Interviewer: The starting design is an antibody Fv against a DUF2000 domain-containing protein from Bacillota.

The target sequence, possibly one domain of that protein: MKCIMIVDENLPTGIIANTTAALGISLASAVNGLIGKKLLDKDGRTHQGITNIPIPILTLSKEEIKVRYDELLEKQDEDIHVIGFSEIAQKSLNYDDYGVKLLGVSKSEINYLGLCLYGPKKKINKLTGNLKMLR

The starting design: VH: QVQLVQSGAELKKPGSSVKVSCKASGYVSINAIFNWVKQAPGQGLEWIGRIKKKDGFTHYNQDFKDKATLTVDKSTNTAYMELSSLRSEDTAVYYCAREYKGRFPDWGQGTLVTVSS VL: DIQMTQSPSTLSASVGDRVTITCKASENLFVVVSWYQQKPGKAPKLLIYGASILHTGVPSRFSGSGSGTDFTLTISSLQPDDFATYYCGQVNNYSATFGQGTKVEVK

A model of the two together, with the target as the first chain:
Amino acid sequence: MKCIMIVDENLPTGIIANTTAALGISLASAVNGLIGKKLLDKDGRTHQGITNIPIPILTLSKEEIKVRYDELLEKQDEDIHVIGFSEIAQKSLNYDDYGVKLLGVSKSEINYLGLCLYGPKKKINKLTGNLKMLR
Amino acid sequence: QVQLVQSGAELKKPGSSVKVSCKASGYVSINAIFNWVKQAPGQGLEWIGRIKKKDGFTHYNQDFKDKATLTVDKSTNTAYMELSSLRSEDTAVYYCAREYKGRFPDWGQGTLVTVSS
Amino acid sequence: DIQMTQSPSTLSASVGDRVTITCKASENLFVVVSWYQQKPGKAPKLLIYGASILHTGVPSRFSGSGSGTDFTLTISSLQPDDFATYYCGQVNNYSATFGQGTKVEVK
Repeated sequence: MKCIMIVDENLPTGIIANTTAALGISLASAVNGLIGKKLLDKDGRTHQGITNIPIPILTLSKEEIKVRYDELLEKQDEDIHVIGFSEIAQKSLNYDDYGVKLLGVSKSEINYLGLCLYGPKKKINKLTGNLKMLR
Repeated sequence: QVQLVQSGAELKKPGSSVKVSCKASGYVSINAIFNWVKQAPGQGLEWIGRIKKKDGFTHYNQDFKDKATLTVDKSTNTAYMELSSLRSEDTAVYYCAREYKGRFPDWGQGTLVTVSS
Repeated sequence: DIQMTQSPSTLSASVGDRVTITCKASENLFVVVSWYQQKPGKAPKLLIYGASILHTGVPSRFSGSGSGTDFTLTISSLQPDDFATYYCGQVNNYSATFGQGTKVEVK
């Protein structure tokens, strides 16, 4: 199993950070077991469990992210978790506002700041093997 | 399409237990989620709980957390529900259903469990 | 806990009638509501999901509407095959809930 995120590298740093944080929270809810156990340091202090998998962050243009997300949703490969974070979500006041706005648009009207893929390593590598890392 | 085939009817005495199976065939996703639903005679549908195939993670209706135990065998794509300490109120048809994107598109045929003294 | 309340509990109708069944949720579900049909001795069948989207193979005389807390299933012209019990349902991240059911029976 492999996780990757794809973001628009031209976004402000704070927006990229928020996008990946939101995607990470959603992934941890959708997929169990991604949080490791609590650990101790040499002084016996307890550190909270964090992600137990690598999460590489790759880049695409805004236009390419939209095409990629729409294609993945249309394909409906049930072995892959696909999570998108849209401009609508980013600009919404709260989740109720987000829900109302999202209901009022079609796929052609939605753009994405980033997406997260989680699934079998072979499938994820095939989808993402050419993409560059966020620098 | 996924087909769900459940084990046959059971006649049980109070205080015993029963294990109902639900075998999925066809293409079964690694992320498949099996749900269990109770329907007592002449009554509606009551959700019992669900189990994720991938890791065996469960959610239970609070009313069933001390009654039902859900397990899954990944190698056979078979979900199981065990009901413990059977009482007459447990007499019902029990369904398994596959969850997909907030809905239940596939249902097993149901298993009648009868608890009588 | 999310509660789903259907009305009516029982409905008598004739072939050709327009049938309307309502479902009220205890909290905002947006449009994440499904409708199921169940005939005696049979498993439920999915009719509608996303409040208004017909499941594959469902006749177009079935339609769904609503958002928020109030949802409606409509049968535009009742057919003999449509005498059954109908359930609304929701599935969230932690649980699922069904309405108590509406039996549509011959008048």

How does it sit?

Designer: All structures and binding effects here are a model's predictions, with nothing measured. Numbering runs sequentially along each chain, and I call antibody residues heavy or light.

Heavy Y27, S29, I30 and N31 in CDR-H1 gather around the target's acidic loop at E78 and D79, while heavy R98 and Y100 reach E78 from CDR-H3. In CDR-H2, heavy K52 and F57 meet target N32, and heavy K54 meets target M1 and Y118. Light F30 and V31 rest on a target helix at D96, G99 and L103. This design is our incumbent, the basis for each mutant until a better one replaces it.

Interviewer: What does light N28D do in CDR-L1?

Designer: It makes a far poorer predicted binder. The asparagine only grazes target D96, yet the mutant cannot be placed reliably on the target. Repulsion between neighbouring carboxylates is a plausible cause.

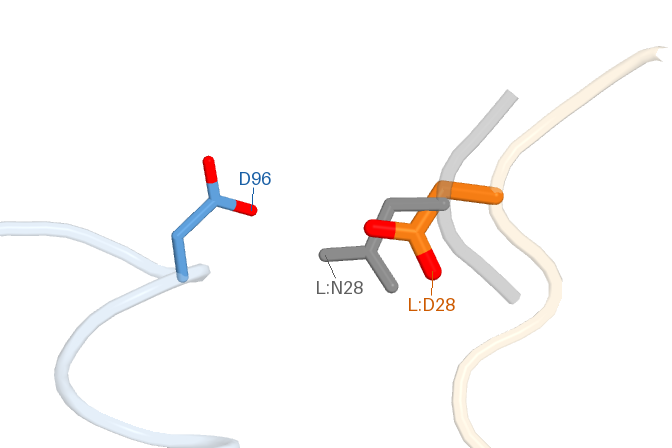
Light N28D beside target D96, with the old side chain gray, the new one orange and the target blue, as in all the close-ups. These views use one predicted model apiece and draw its polar contacts as dashes; the text follows the consensus of the predictions, so the two can differ.

Interviewer: And light V31Y, in the same loop?

Designer: That mutant is also a far poorer predicted binder. Valine makes a compact hydrophobic contact with target L103, whereas tyrosine leaves no dependable binding pose. The ring may be too bulky to fit against the helix.

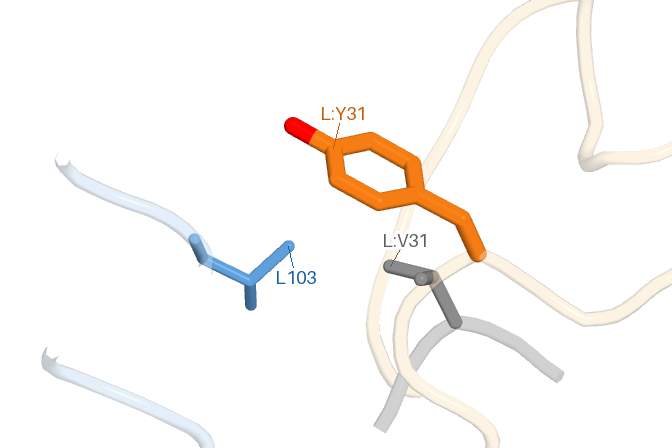
Light V31Y with target L103.

Interviewer: How about heavy K52R/light F30T?

Designer: Together they give a much poorer predicted binder. In the incumbent, the lysine hydrogen-bonds to target N32 and the backbone of A30, and the phenylalanine lies against target D96 and G99. The mutant's placement is uncertain. Arginine might fit badly, or threonine might cover too little helix, but I cannot separate their effects.

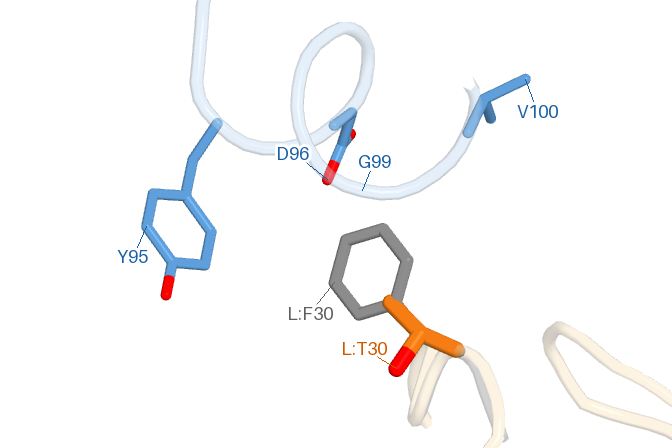
Light F30T, with the mutant laid onto the earlier design's pose, near target Y95, D96, G99 and V100.

Interviewer: What happens with heavy Y27V in CDR-H1?

Designer: Predicted binding is about the same, so the incumbent stays. Tyrosine's hydrogen bond to target D79 goes, valine finds no lasting contact, and heavy K52 loses its bond to target N32. Apparently those bonds contribute little here.

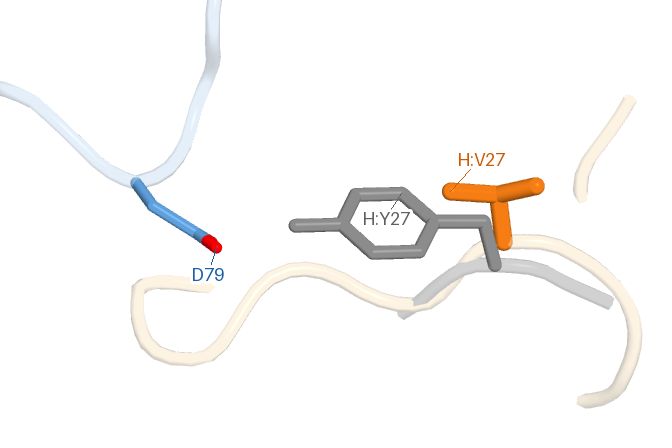
Heavy Y27V with target D79.

Interviewer: And heavy F57S in CDR-H2?

Designer: The result is a far poorer predicted binder. Phenylalanine rests against target N32, and with serine no trustworthy pose emerges. A broad ring may support this target loop in a way that a small polar group cannot.

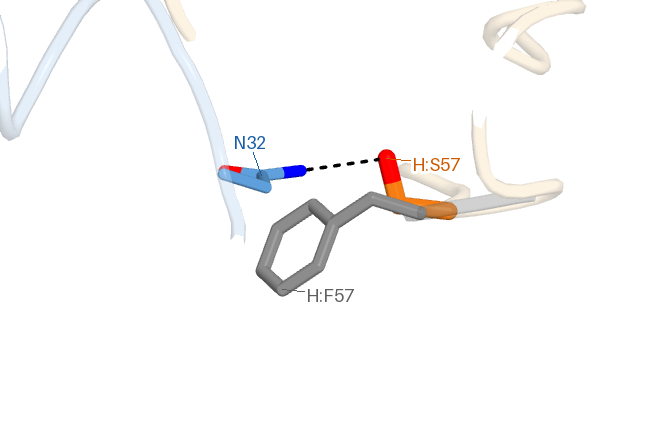
Heavy F57S beside target N32.

Interviewer: What about heavy D55E, nearby?

Designer: This is a better predicted binder and becomes the incumbent. Aspartate only brushes target N32, while glutamate lies against it and hydrogen-bonds to its backbone. The extra methylene seems to supply the reach without changing the charge. The gain comes even though heavy K54 loses its hydrogen bond to target Y118.

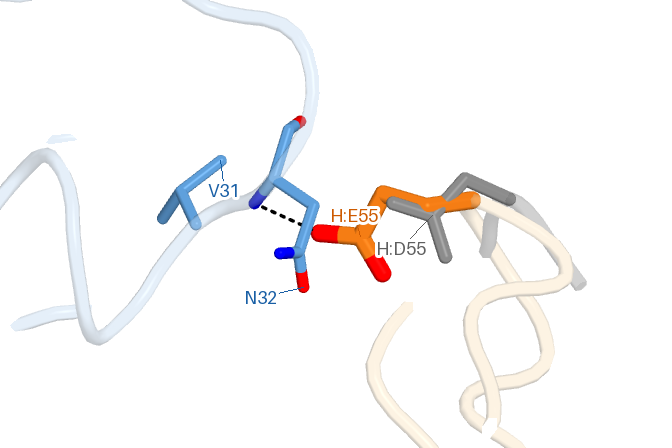
Heavy D55E with target V31 and N32.

Interviewer: How does heavy S29T/F57N fare?

Designer: It is a far poorer predicted binder than the new incumbent. Serine sits against target E78 and hydrogen-bonds to its backbone and to D79, while phenylalanine covers target N32. The mutant has no reliable pose. Losing the ring is suspect, given heavy F57S, but threonine's added methyl could also crowd the acidic loop.

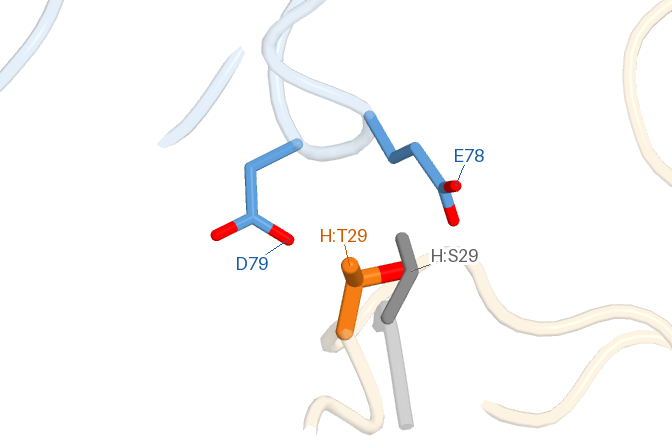
Heavy S29T with target E78 and D79.

Interviewer: What does heavy I30V do in CDR-H1?

Designer: It yields a poorer predicted binder. Isoleucine touches target M1, D79 and P120. Valine keeps the packing on D79 and the hydrogen bond from its own backbone, but no longer reaches M1 or P120. Isoleucine's extra carbon probably helps fill the space between them.

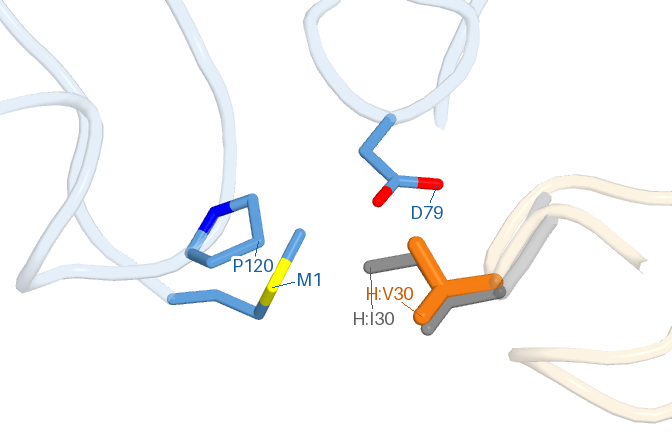
Heavy I30V among target M1, D79 and P120.

Interviewer: And heavy Y100F in CDR-H3?

Designer: It is neither a better nor a poorer predicted binder, and tyrosine stays. Either ring leans on target E78, which suggests that the hydroxyl is dispensable.

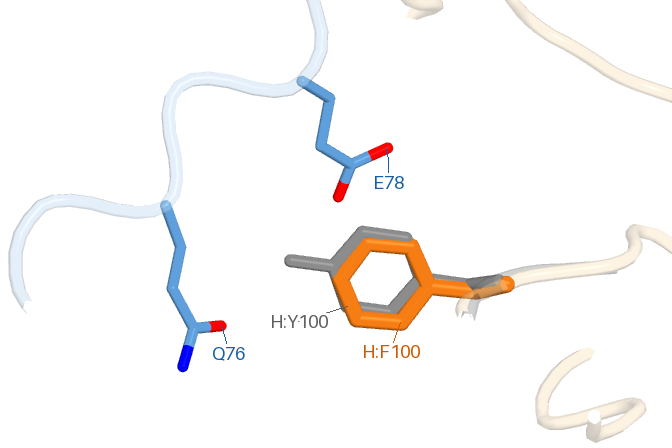
Heavy Y100F with target Q76 and E78.

Interviewer: What comes of heavy F57T?

Designer: A poorer predicted binder. Threonine still touches target N32, as phenylalanine does, but heavy E55 loses its hydrogen bond to that residue's backbone. I infer that the ring helps organize the neighbouring contacts, which fits the setbacks in the serine and asparagine mutants too.

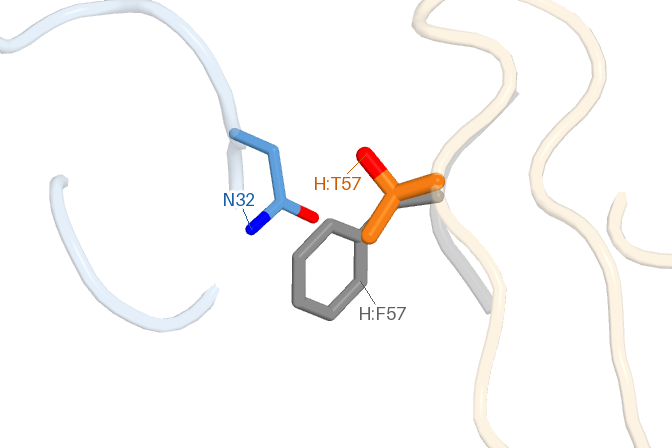
Heavy F57T beside target N32.

Interviewer: How about heavy N31F/light Y94D?

Designer: The pair makes a better predicted binder, and both mutations enter the incumbent. The asparagine hydrogen-bonds to target H81 and the backbones of E78 and D79. Phenylalanine trades those bonds for packing across target M1, D79, I80, H81 and Y118, and heavy K52 gains packing against target N32. Light position 94, in CDR-L3, has no persistent target contact before or after. Surface buried by the new ring is the likelier explanation, though neither mutation appears alone.

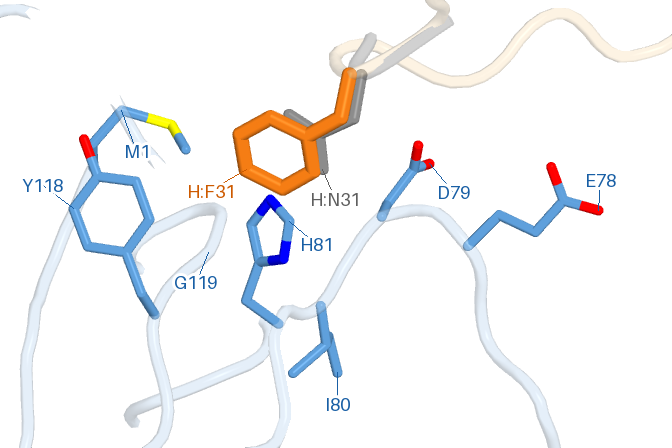
Heavy N31F among target M1, E78, D79, I80, H81 and Y118.

Interviewer: From there, what does heavy F31I/light F30Y do?

Designer: It produces a far poorer predicted binder. Isoleucine touches target E78, D79 and H81 but gives up M1, I80 and Y118, and heavy I30 stops packing against target D79. The light-chain tyrosine keeps phenylalanine's contacts with target Y95, D96 and G99, adding a hydrogen bond to D96. The shrunken heavy-chain footprint looks responsible, but the tyrosine could contribute.

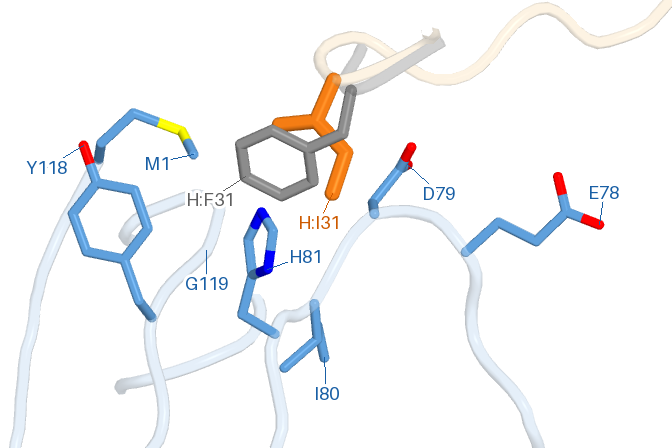
Heavy F31I among target M1, E78, D79, I80, H81 and Y118.

Interviewer: And heavy K54F in CDR-H2?

Designer: That gives a better predicted binder, which takes over as incumbent. Lysine at this stage touches only target M1, whereas phenylalanine lies against target M1, V31 and Y118. Those largely nonpolar side chains probably suit a ring better than a charged amine, which is costly to remove from water.

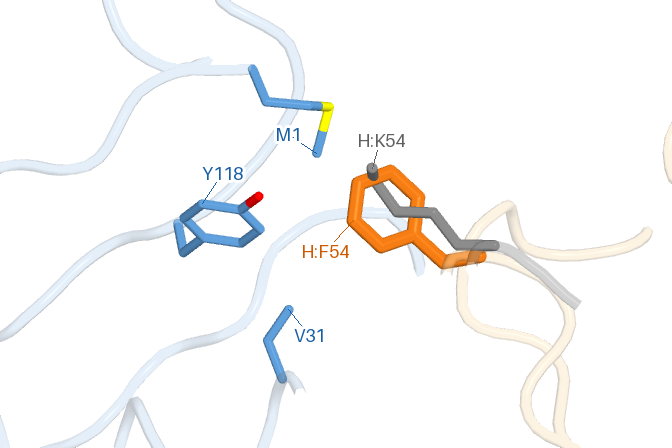
Heavy K54F with target M1, V31 and Y118.

Interviewer: What about light N28K/V33L in CDR-L1?

Designer: The mutant is a comparable predicted binder and is not kept. Lysine skims target D96 just as asparagine does, and neither valine nor leucine holds a target contact. Light F30 loses touch with target Y95. A positive charge near target D96 brings no evident reward in this pair, despite the earlier penalty for a negative one.

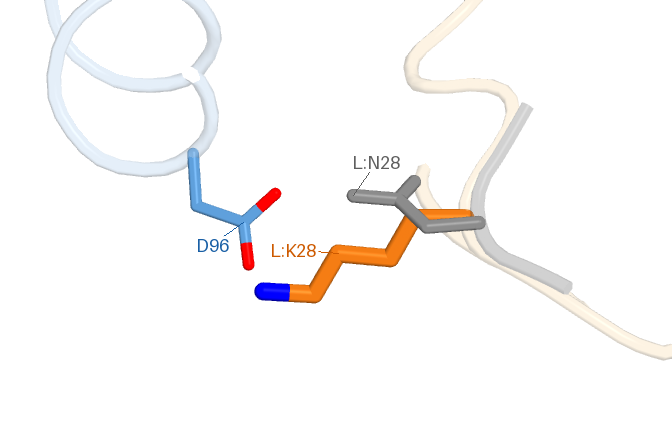
Light N28K beside target D96.

Interviewer: And light V33L alone?

Designer: Again predicted binding hardly moves, and the incumbent stands. Neither side chain engages the target steadily. Light F30 loses target Y95 here too, so leucine is enough to cause that shift, apparently indirectly and at little cost.

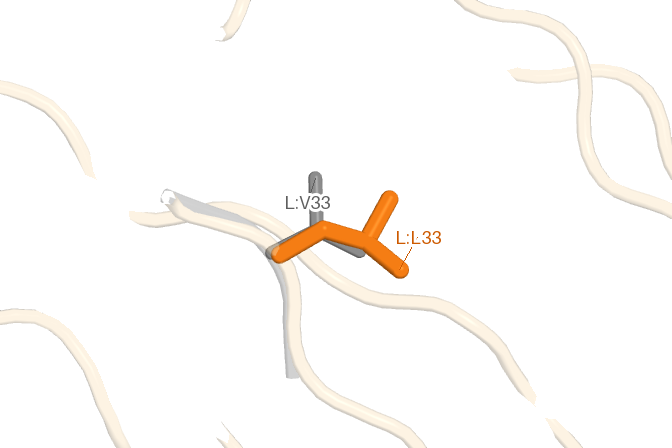
Light V33L, with no target residue close enough to be drawn.

Interviewer: How does heavy Y27Q compare?

Designer: It is about level as a predicted binder, so tyrosine remains. Glutamine does not replace the hydrogen bond to target D79 or settle into another contact, and light F30 slips off target Y95. As with valine, the tyrosine's bond looks optional.

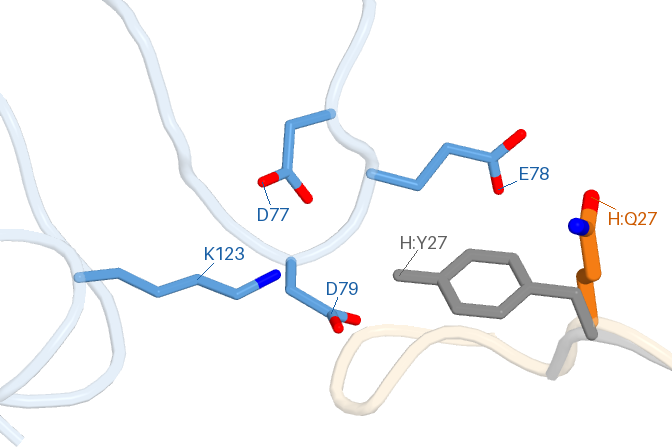
Heavy Y27Q with target D77, E78, D79 and K123.

Interviewer: What happens with heavy F31H?

Designer: Histidine makes it a far poorer predicted binder. It hydrogen-bonds to the backbone of target D79 and touches D79, H81 and Y118, but loses M1 and I80. Elsewhere, heavy I30 loses target P120, heavy F54 loses target V31, and heavy K52 loses a hydrogen bond to the backbone of target S29. A smaller, more polar ring seems unable to seat this region as phenylalanine does.

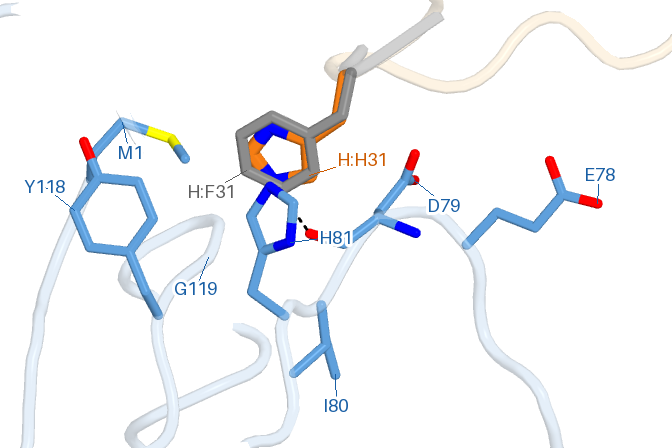
Heavy F31H among target M1, E78, D79, I80, H81 and Y118.

Interviewer: Which design comes out best overall?

Designer: The incumbent carrying heavy N31F/K54F/D55E and light Y94D. It is a far better predicted binder than the start, and its interface is modelled with confidence.

Its sequence: VH: QVQLVQSGAELKKPGSSVKVSCKASGYVSIFAIFNWVKQAPGQGLEWIGRIKKFEGFTHYNQDFKDKATLTVDKSTNTAYMELSSLRSEDTAVYYCAREYKGRFPDWGQGTLVTVSS VL: DIQMTQSPSTLSASVGDRVTITCKASENLFVVVSWYQQKPGKAPKLLIYGASILHTGVPSRFSGSGSGTDFTLTISSLQPDDFATYYCGQVNNDSATFGQGTKVEVK

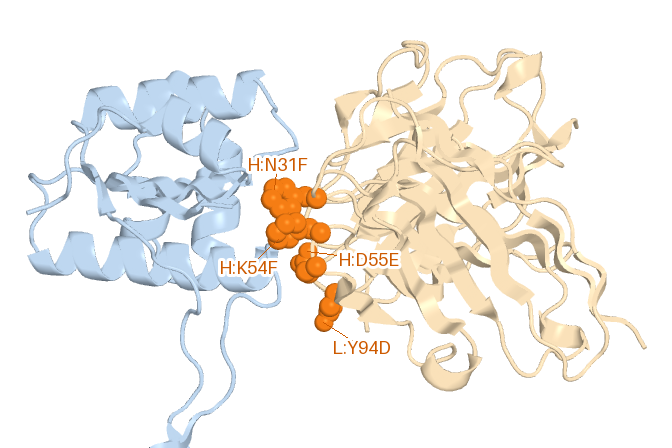
The whole final complex, with the target pale blue, the binder pale orange and side chains that differ from the start as orange spheres.

Interviewer: So what does this target want from a binder?

Designer: The predictions favor hydrophobic coverage around target M1 and Y118, with phenylalanine at heavy 31 and 54 and isoleucine at heavy 30. At target N32, they favor glutamate's reach at heavy 55 and a ring at heavy 57, alongside heavy K52. Against the target helix, they support a compact valine at light 31, with light F30 retained beside it.

Heavy S29's hydrogen bonds and heavy R98's salt bridge remain on the acidic loop, though their individual worth is untested. Heavy 27 and light 33 tolerate the substitutions tried, and heavy 100 accepts either tyrosine or phenylalanine.

The predictions argue against aspartate at light 28, a bulky ring at light 31, and smaller or more polar side chains at heavy 30, 31 and 57. Around heavy 31 especially, they favor broad, close packing over an extra hydrogen bond.